# Fitting a nanobody to a bacterial dehydratase

The starting design is a 117-residue nanobody (VHH) that lies across helices, strands and loops of 3-hydroxydecanoyl-[acyl-carrier-protein] dehydratase from Pseudomonadota. All structures here are predicted, and every binding outcome is computed from them rather than measured.

Target sequence: MLMFDRITHISEGGGASGKGEIIAELDIKPDLWFFNCHFETDPVMPGCLGLDAMWQLIGFHLGWLGGPGRGRALGSGEVKFSGQVTPDAKLLTYRIDLRRVIQRKLYMGIGDGRMDVDGKEIYHAKSLRVGLFTSTENF

Starting nanobody: QLQLVESGGGLVQAGGSLRLSCTASGSADFMGWFRQGPGKEREFVAVIDLSRGDTYYVDSVKGRFTISRDNAKNTLYLQMNSLKSEDTAVYYCAAWDFSIGEFDVYWGKGTRVTVSS

The two are predicted to dock like this:
């Protein structure tokens, strides 16, 4: 399940650390699947889906750098929530600043992410980690 | 498991045009083109969001290359115009397929493009 609609910017050398940047957007509509599941009487986007979107964006970037194989979210450091996404919102913007990219036997990306709803930051995560591996790397 | 097969590579004179194709065995969220020139690292060329049709290009090919798709044939294209010797490379098709907490990246075996002066 893809948690963003489009990528609006991607670079190998951009961002605050000069190690890469990716920016993506999600159009909010009242009929998005998670509003019906979480929760019919008080619909909000689950916070974990914002985190999953940020991991997906790092995963996209690792593939864009040439990484092959199966990818997994490996974790995050500090995560802060300061707002909610409700069906009344119009646009989410995700911003990922990569701090480290490892391209050896394992591809790994470590970065920081933020999510803005209608231009206001409501979520950030530090030290998001995503790895890629191939079946040929399994023991 | 998604299979990607590139075709359309060949020898072309500088200033000429060439169209690459990539046939996928199934659906993906994004597909794109990469290339690796002689003695160089692989570089990104273009990507398309298969659901919305949004496209993104590396600066060096903007205005010359066009990525597109044919939904009926499950085929990705790269139309390359105004070719330069610097465009000589093996061109690879790639695809991303995302799910929650996981994703897969698939690569084709590549098709060679040689731009002669």
């Amino acid at each position: 399940m893809l948690m963003f609609d489009r990528i609006t910017h991607i670079s190998e050398g951009g961002g605050a650390s000069g190690k890469g940047e990716i920016i993506a957007e999600l159009d909010i509509k009242p009929d998005l699947w998670f509003f019906n599941c979480h929760f019919e009487t008080d619909p909000v986007m689950p916070g974990c889906l914002g985190l999953d979107a940020m991991w997906q964006l790092i995963g996209f970037h690792l593939g864009w750098l040439g990484g092959p194989g199966r990818g997994r979210a490996l974790g995050s450091g500090e995560v802060k929530f300061s707002g909610q996404v409700t069906p009344d919102a119009k646009l989410l913007t995700y911003r990922i600043d990569l701090r480290r990219v490892i391209q050896r036997k394992l591809y790994m990306g470590i970065g920081d992410g933020r999510m803005d709803v209608d231009g206001k930051e409501i979520y950030h995560a530090k030290s998001l980690r995503v790895g890629l591996f191939t079946s040929t790397e399994n023991f | 498991q998604l299979q990607l097969v590139e075709s359309g590579g060949g020898l072309v004179q500088a200033g000429g045009s060439l169209r690459l194709s990539c046939t996928a065995s199934g659906s993906a969220d994004f597909m794109g083109w990469f290339r690796q020139g002689p003695g160089k690292e692989r570089e990104f060329v273009a990507v398309i969001d298969l659901s919305r049709g949004d496209t993104y290009y590396v600066d060096s090919v903007k205005g010359r290359f066009t990525i597109s798709r044919d939904n009926a044939k499950n085929t990705l294209y790269l139309q390359m115009n105004s070719l330069k010797s610097e465009d000589t490379a093996v061109y690879y098709c790639a695809a991303w397929d995302f799910s929650i907490g996981e994703f897969d990246v698939y690569w084709g075996k590549g098709t060679r493009v040689t731009v002669s002066s």

Numbering runs sequentially along each chain, with no antibody scheme. The nanobody's long CDR3 loop supplies much of the interface: Trp96 and Phe98 meet target Phe60, Phe103 rests against target Val130 and Leu132, and Glu102 and Asp104 form salt bridges with target arginines. Binder Phe30, Arg52 and Asp54 cover the target's N-terminal stretch.

Each mutant is made from, and compared with, the template, meaning the best design so far.

## The target's N-terminal stretch

Q: What does I100L do?

A: Predicted binding is improved. Binder Ile100 contacts only target Asp52, while Leu100 also reaches Met1, Met3 and Leu49. Moving the side chain's branch point outward seems to suit these nonpolar neighbors, although the backbone of binder Gly101 loses its hydrogen bond to target Asp52. This mutant becomes the template.

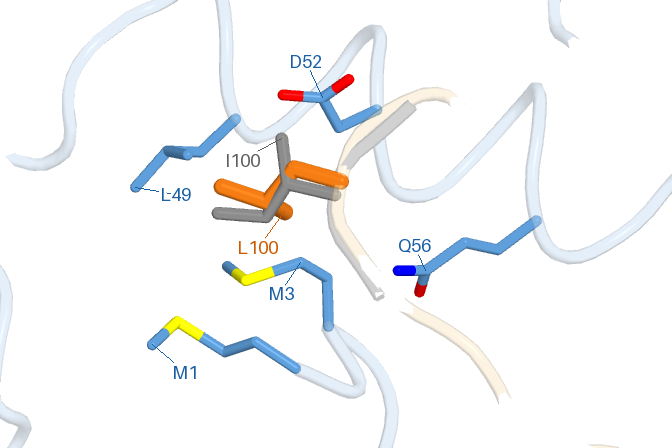
I100L, with the old side chain in gray, the new one in orange, and target Met1, Met3, Leu49 and Asp52 in blue. Only one of the repeated predictions is pictured each time, with dashes for its possible hydrogen bonds; the text follows the consensus of the predictions, so the two can differ.

Q: How does F30Y+D54S fare?

A: Predicted affinity increases greatly. Binder Tyr30 keeps the phenylalanine's contacts with target Leu2, Phe4 and Phe60 and adds Ile7. Binder Ser54 stays against target Arg6 and gains a hydrogen bond to the Asp5 backbone, while binder Phe98 loses touch with target Gly59. Either mutation could account for the gain, and both are carried forward.

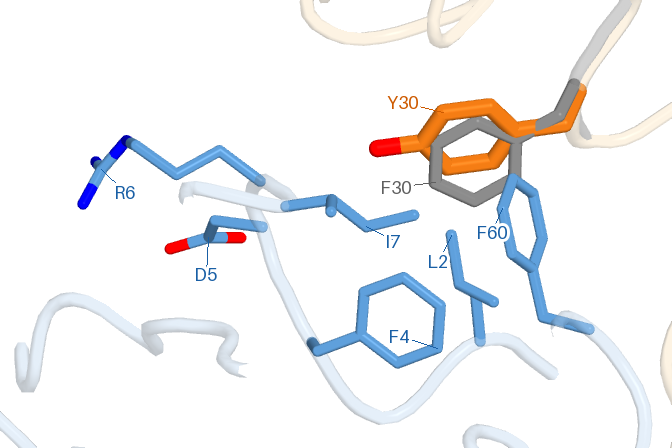
F30Y beside target Leu2, Phe4, Ile7 and Phe60.

## CDR3 and the aromatic contacts

Q: What happens with F103R?

A: Predicted binding is sharply reduced, and the nanobody can no longer be placed reliably. Binder Phe103 lies against target Gly59, Gly71, Val130 and Leu132. That uncharged surface probably suits a flat ring much better than a flexible, charged arginine.

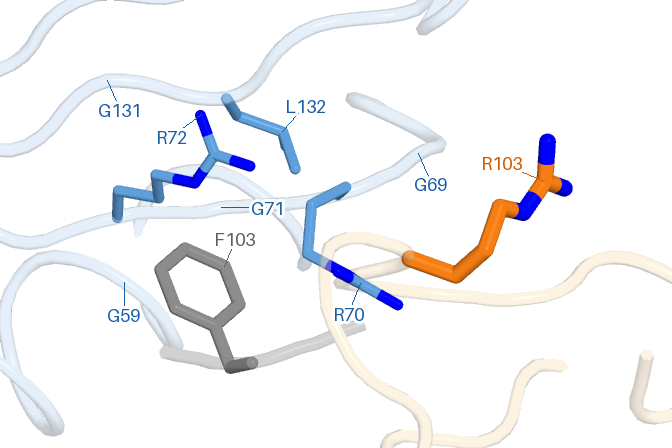
F103R laid onto the template's pose, near target Gly59, Gly71 and Leu132.

Q: And Y30L+D104P?

A: The pair is computed to be strongly unfavorable, leaving the binding mode uncertain. It removes both the binder ring that meets target Phe4 and Phe60 and the acid that pairs with target Arg70. Proline may also distort the loop, but these effects cannot be separated.

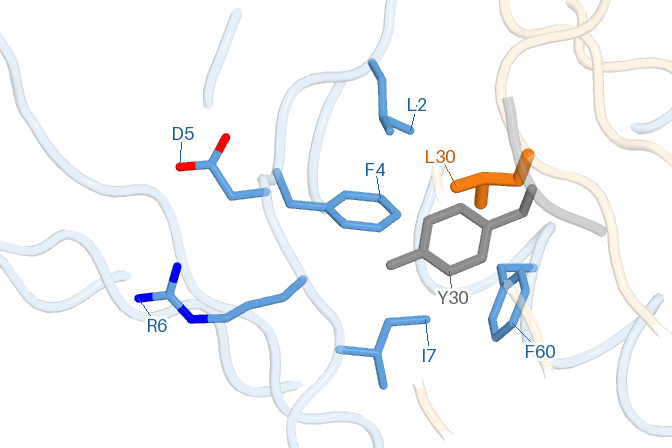
Y30L with target Leu2, Phe4, Ile7 and Phe60.

Q: What is the effect of W96M+F98K?

A: Predicted affinity decreases steeply, and no dependable pose emerges. In the template, binder Trp96 contacts target Phe60, Gly63 and Trp64 and hydrogen-bonds to the Phe60 backbone, while binder Phe98 meets target Leu2, Gln56 and Phe60. Methionine's side chain cannot donate that bond, and lysine brings charge to a largely nonpolar patch, so either may be responsible.

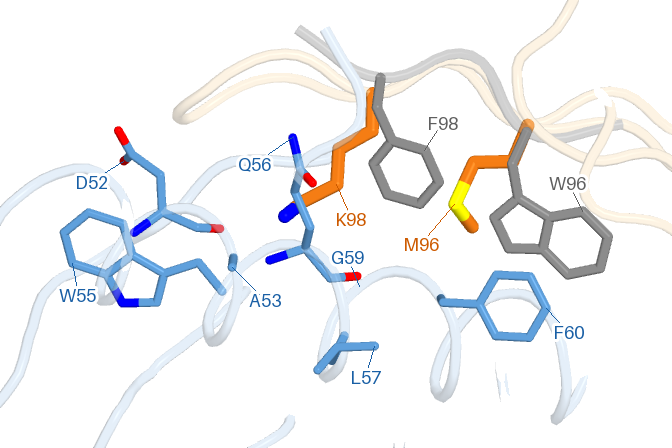
W96M+F98K laid onto the template's pose, near target Gln56, Gly59 and Phe60.

Q: How does Y30E+G101H compare?

A: Predicted binding is greatly reduced, with no trustworthy placement. Glutamate is a plausible mismatch for the hydrophobic surroundings of binder Tyr30. Binder Gly101 pairs backbone to backbone with target Ala73, and such a close approach may leave little room for histidine.

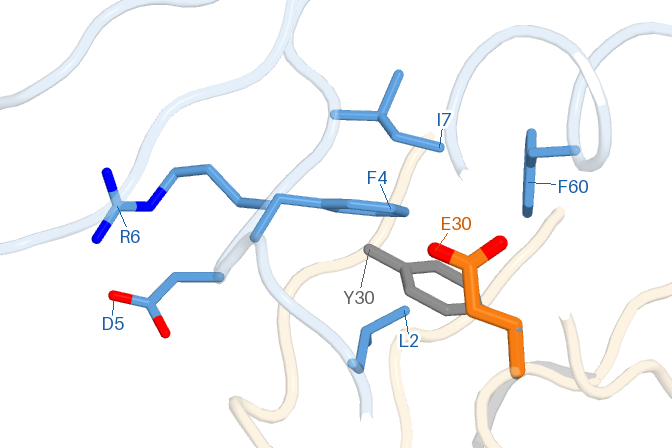
Y30E laid onto the template's pose, among target Leu2, Phe4, Ile7 and Phe60.

Q: What about F98Y+L100K?

A: This mutant is computed to be much less favorable. Binder Tyr98 gains hydrogen bonds to the backbone of target Gln56 and Phe60, but gives up the packing against Phe60 and the backbone bond to Met1. Binder Lys100 finds no lasting partner, where leucine touches target Met3, Leu49 and Asp52. Lost nonpolar contact seems to outweigh the new bonds, including one from binder Arg52 to the backbone of target Phe4.

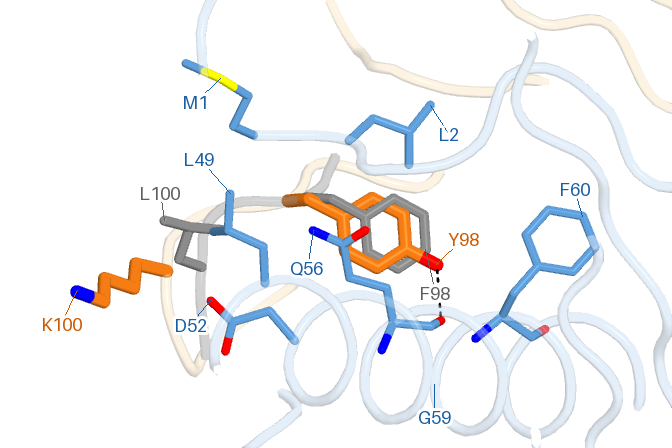
F98Y+L100K with target Met1, Leu49, Asp52, Gln56 and Phe60.

Q: Where does Y30V+W96M land?

A: Predicted affinity decreases sharply, and the pose is too uncertain to read. Both mutations replace binder rings that touch target Phe60 with smaller side chains, probably leaving that patch poorly covered. Neither can be blamed individually.

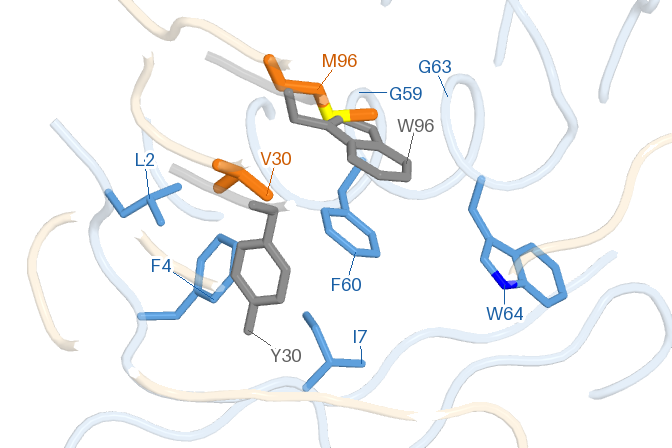
Y30V+W96M near target Phe4, Ile7, Phe60 and Trp64.

## Around target Asp5 and the neighboring nonpolar surface

Q: What does R52K+F98W do?

A: Predicted binding is essentially unchanged, so the template stays. Binder Lys52 preserves arginine's salt bridge to target Asp5. Binder Trp98 still meets target Leu2, Gln56 and Phe60, though without the backbone bond to Met1. Elsewhere, binder Phe103 gains contact with target Arg72 and binder Leu100 loses target Asp52, apparently an even trade overall.

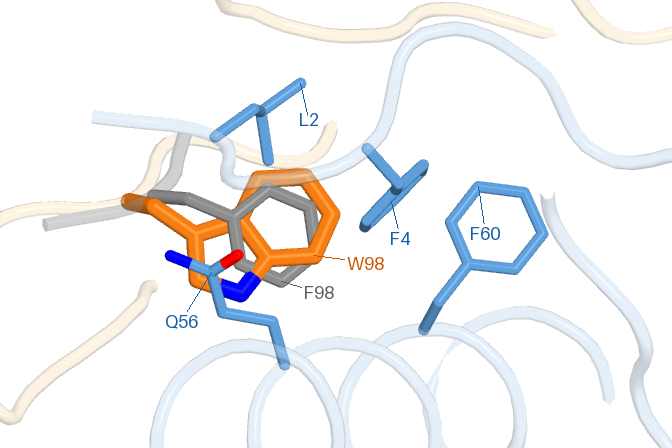
F98W beside target Leu2, Phe4, Gln56 and Phe60.

Q: How does Y30F+R52S fare?

A: Predicted binding is reduced. Without the hydroxyl, binder residue 30 no longer reaches target Ile7. Binder Ser52 only grazes target Asp5, so the salt bridge is gone, and binder Ser54 also loses its bond to that residue's backbone. Any of these losses could contribute.

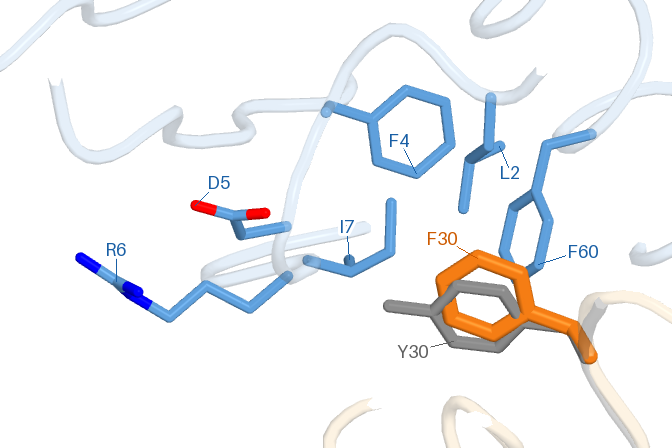
Y30F with target Leu2, Phe4, Ile7 and Phe60.

Q: What happens with L100H+F103E?

A: The combination is computed to be highly unfavorable, and the complex has no reliable arrangement. Both binder positions trade hydrophobic side chains for polar ones. Histidine may fit poorly by target Met3 and Leu49, and burying glutamate against target Val130 and Leu132 would likely be costly.

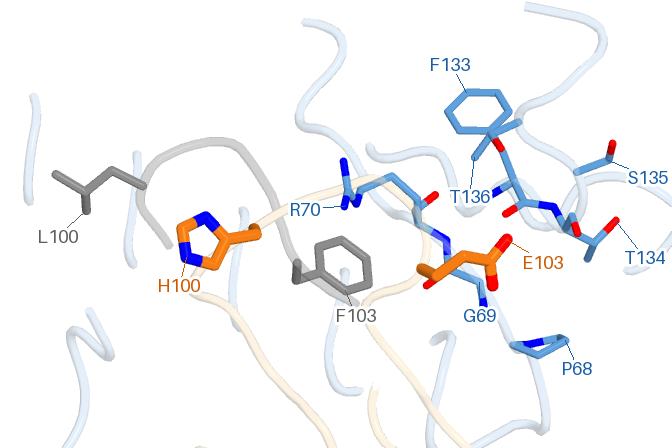
L100H+F103E laid onto the template's pose, with target Pro68, Gly69, Arg70 and Phe133.

Q: And D49N+S99R?

A: Predicted affinity increases, and both mutations enter the template. Binder Asp49 only brushes target Leu2, Phe4 and Asp5, whereas Asn49 hydrogen-bonds to the Asp5 backbone and may also relieve repulsion between acids. Binder Ser99 hardly engages the target, and Arg99 sits near the similarly charged target Arg70, which does not explain a gain. Elsewhere, binder Tyr30 bonds to the backbone of target Ile7, binder Tyr56 meets the same residue, and binder Gly101 regains its bond to target Asp52. Each mutation's share is unknown.

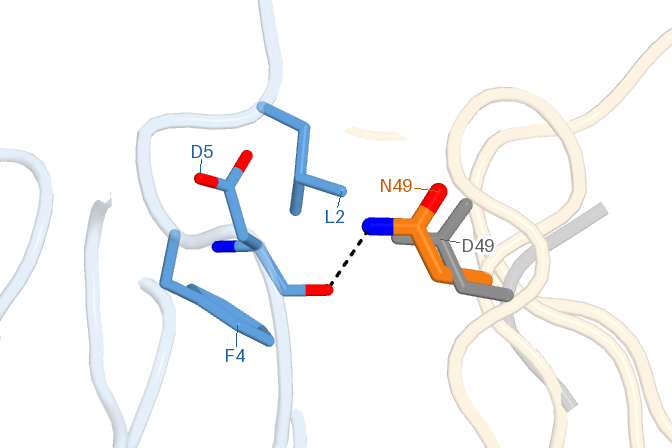
D49N beside target Leu2, Phe4 and Asp5.

Q: What is the effect of W96L+F103Y?

A: Predicted binding is greatly reduced. Binder Tyr103 retains phenylalanine's contacts and adds a hydrogen bond to the backbone of target Gly59. Binder Leu96 still touches target Phe60 but loses the bond to its backbone and the contacts with Gly63 and Trp64. Binder Tyr30 and Trp107 also lose bonds to the target's backbone. The contacts point toward W96L as the cause, although it is not tested alone.

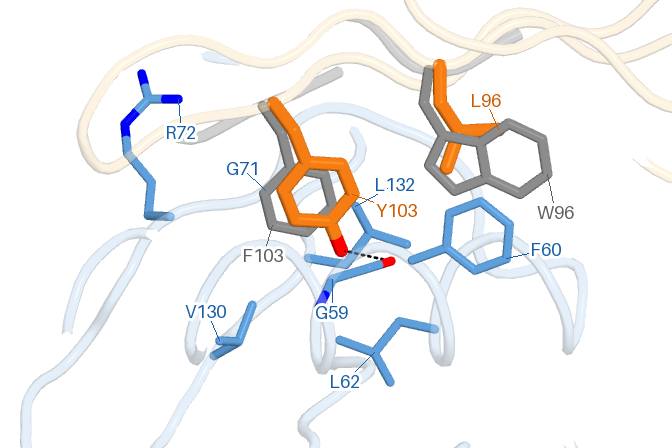
W96L+F103Y with target Gly59, Phe60, Val130 and Leu132.

Q: How does Y30W compare?

A: Predicted affinity stays about level, and the template keeps tyrosine. Binder Trp30 covers the same target residues and adds Arg6, while binder Phe98 picks up target Phe4. The extra packing may offset the lost hydrogen bond to target Ile7.

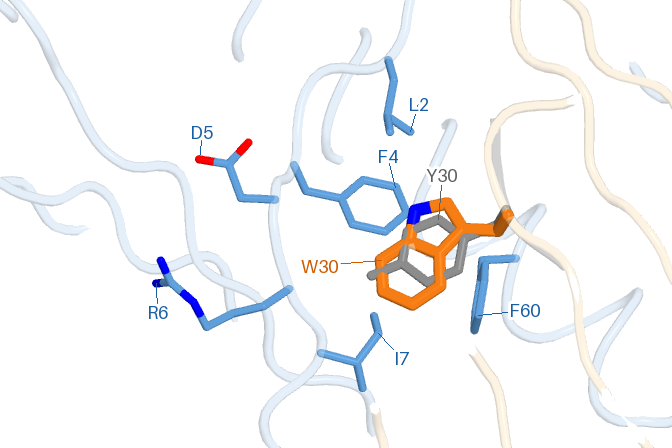
Y30W among target Leu2, Phe4, Arg6, Ile7 and Phe60.

Q: What does R52K do alone?

A: Predicted binding is about the same, and the template keeps arginine. Binder Lys52 makes the same contact and salt bridge with target Asp5, suggesting that either positive side chain serves here.

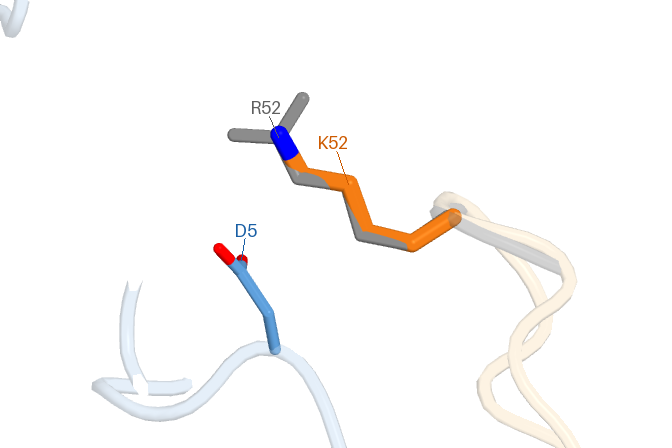
R52K next to target Asp5.

## What this target wants from a binder

The best design of the series carries F30Y+D49N+D54S+S99R+I100L, and its predicted binding is greatly improved over the start.

Final nanobody: QLQLVESGGGLVQAGGSLRLSCTASGSADYMGWFRQGPGKEREFVAVINLSRGSTYYVDSVKGRFTISRDNAKNTLYLQMNSLKSEDTAVYYCAAWDFRLGEFDVYWGKGTRVTVSS

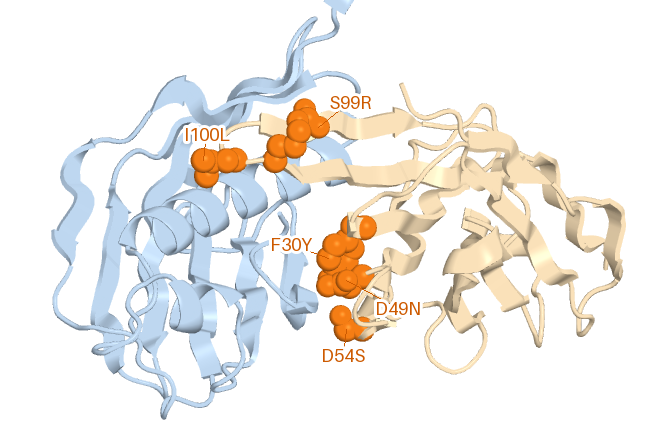
The final complex, with the target in pale blue, the binder in pale orange and side chains that differ from the start as orange spheres.

The predictions favor aromatic side chains at binder positions 30, 96 and 98, gathered around target Phe60. Tyrosine or tryptophan suits 30, tryptophan suits 96, and phenylalanine, or apparently tryptophan, suits 98. They also favor binder Phe103 against target Val130 and Leu132, and leucine over isoleucine at 100.

Around target Asp5, the favored binder has a positive charge at 52 and neutral hydrogen-bonding side chains, Asn49 and Ser54, in place of acids, though each of those two arrives with another mutation. It retains Gly101 against the target's backbone and Asp104 opposite target Arg70.

The predictions argue most directly against arginine at binder position 103. Paired mutations also caution against shrinking the rings at 30 and 96, putting charge at 30, 98, 100 or 103, and giving up the salt bridges to target Asp5 and Arg70.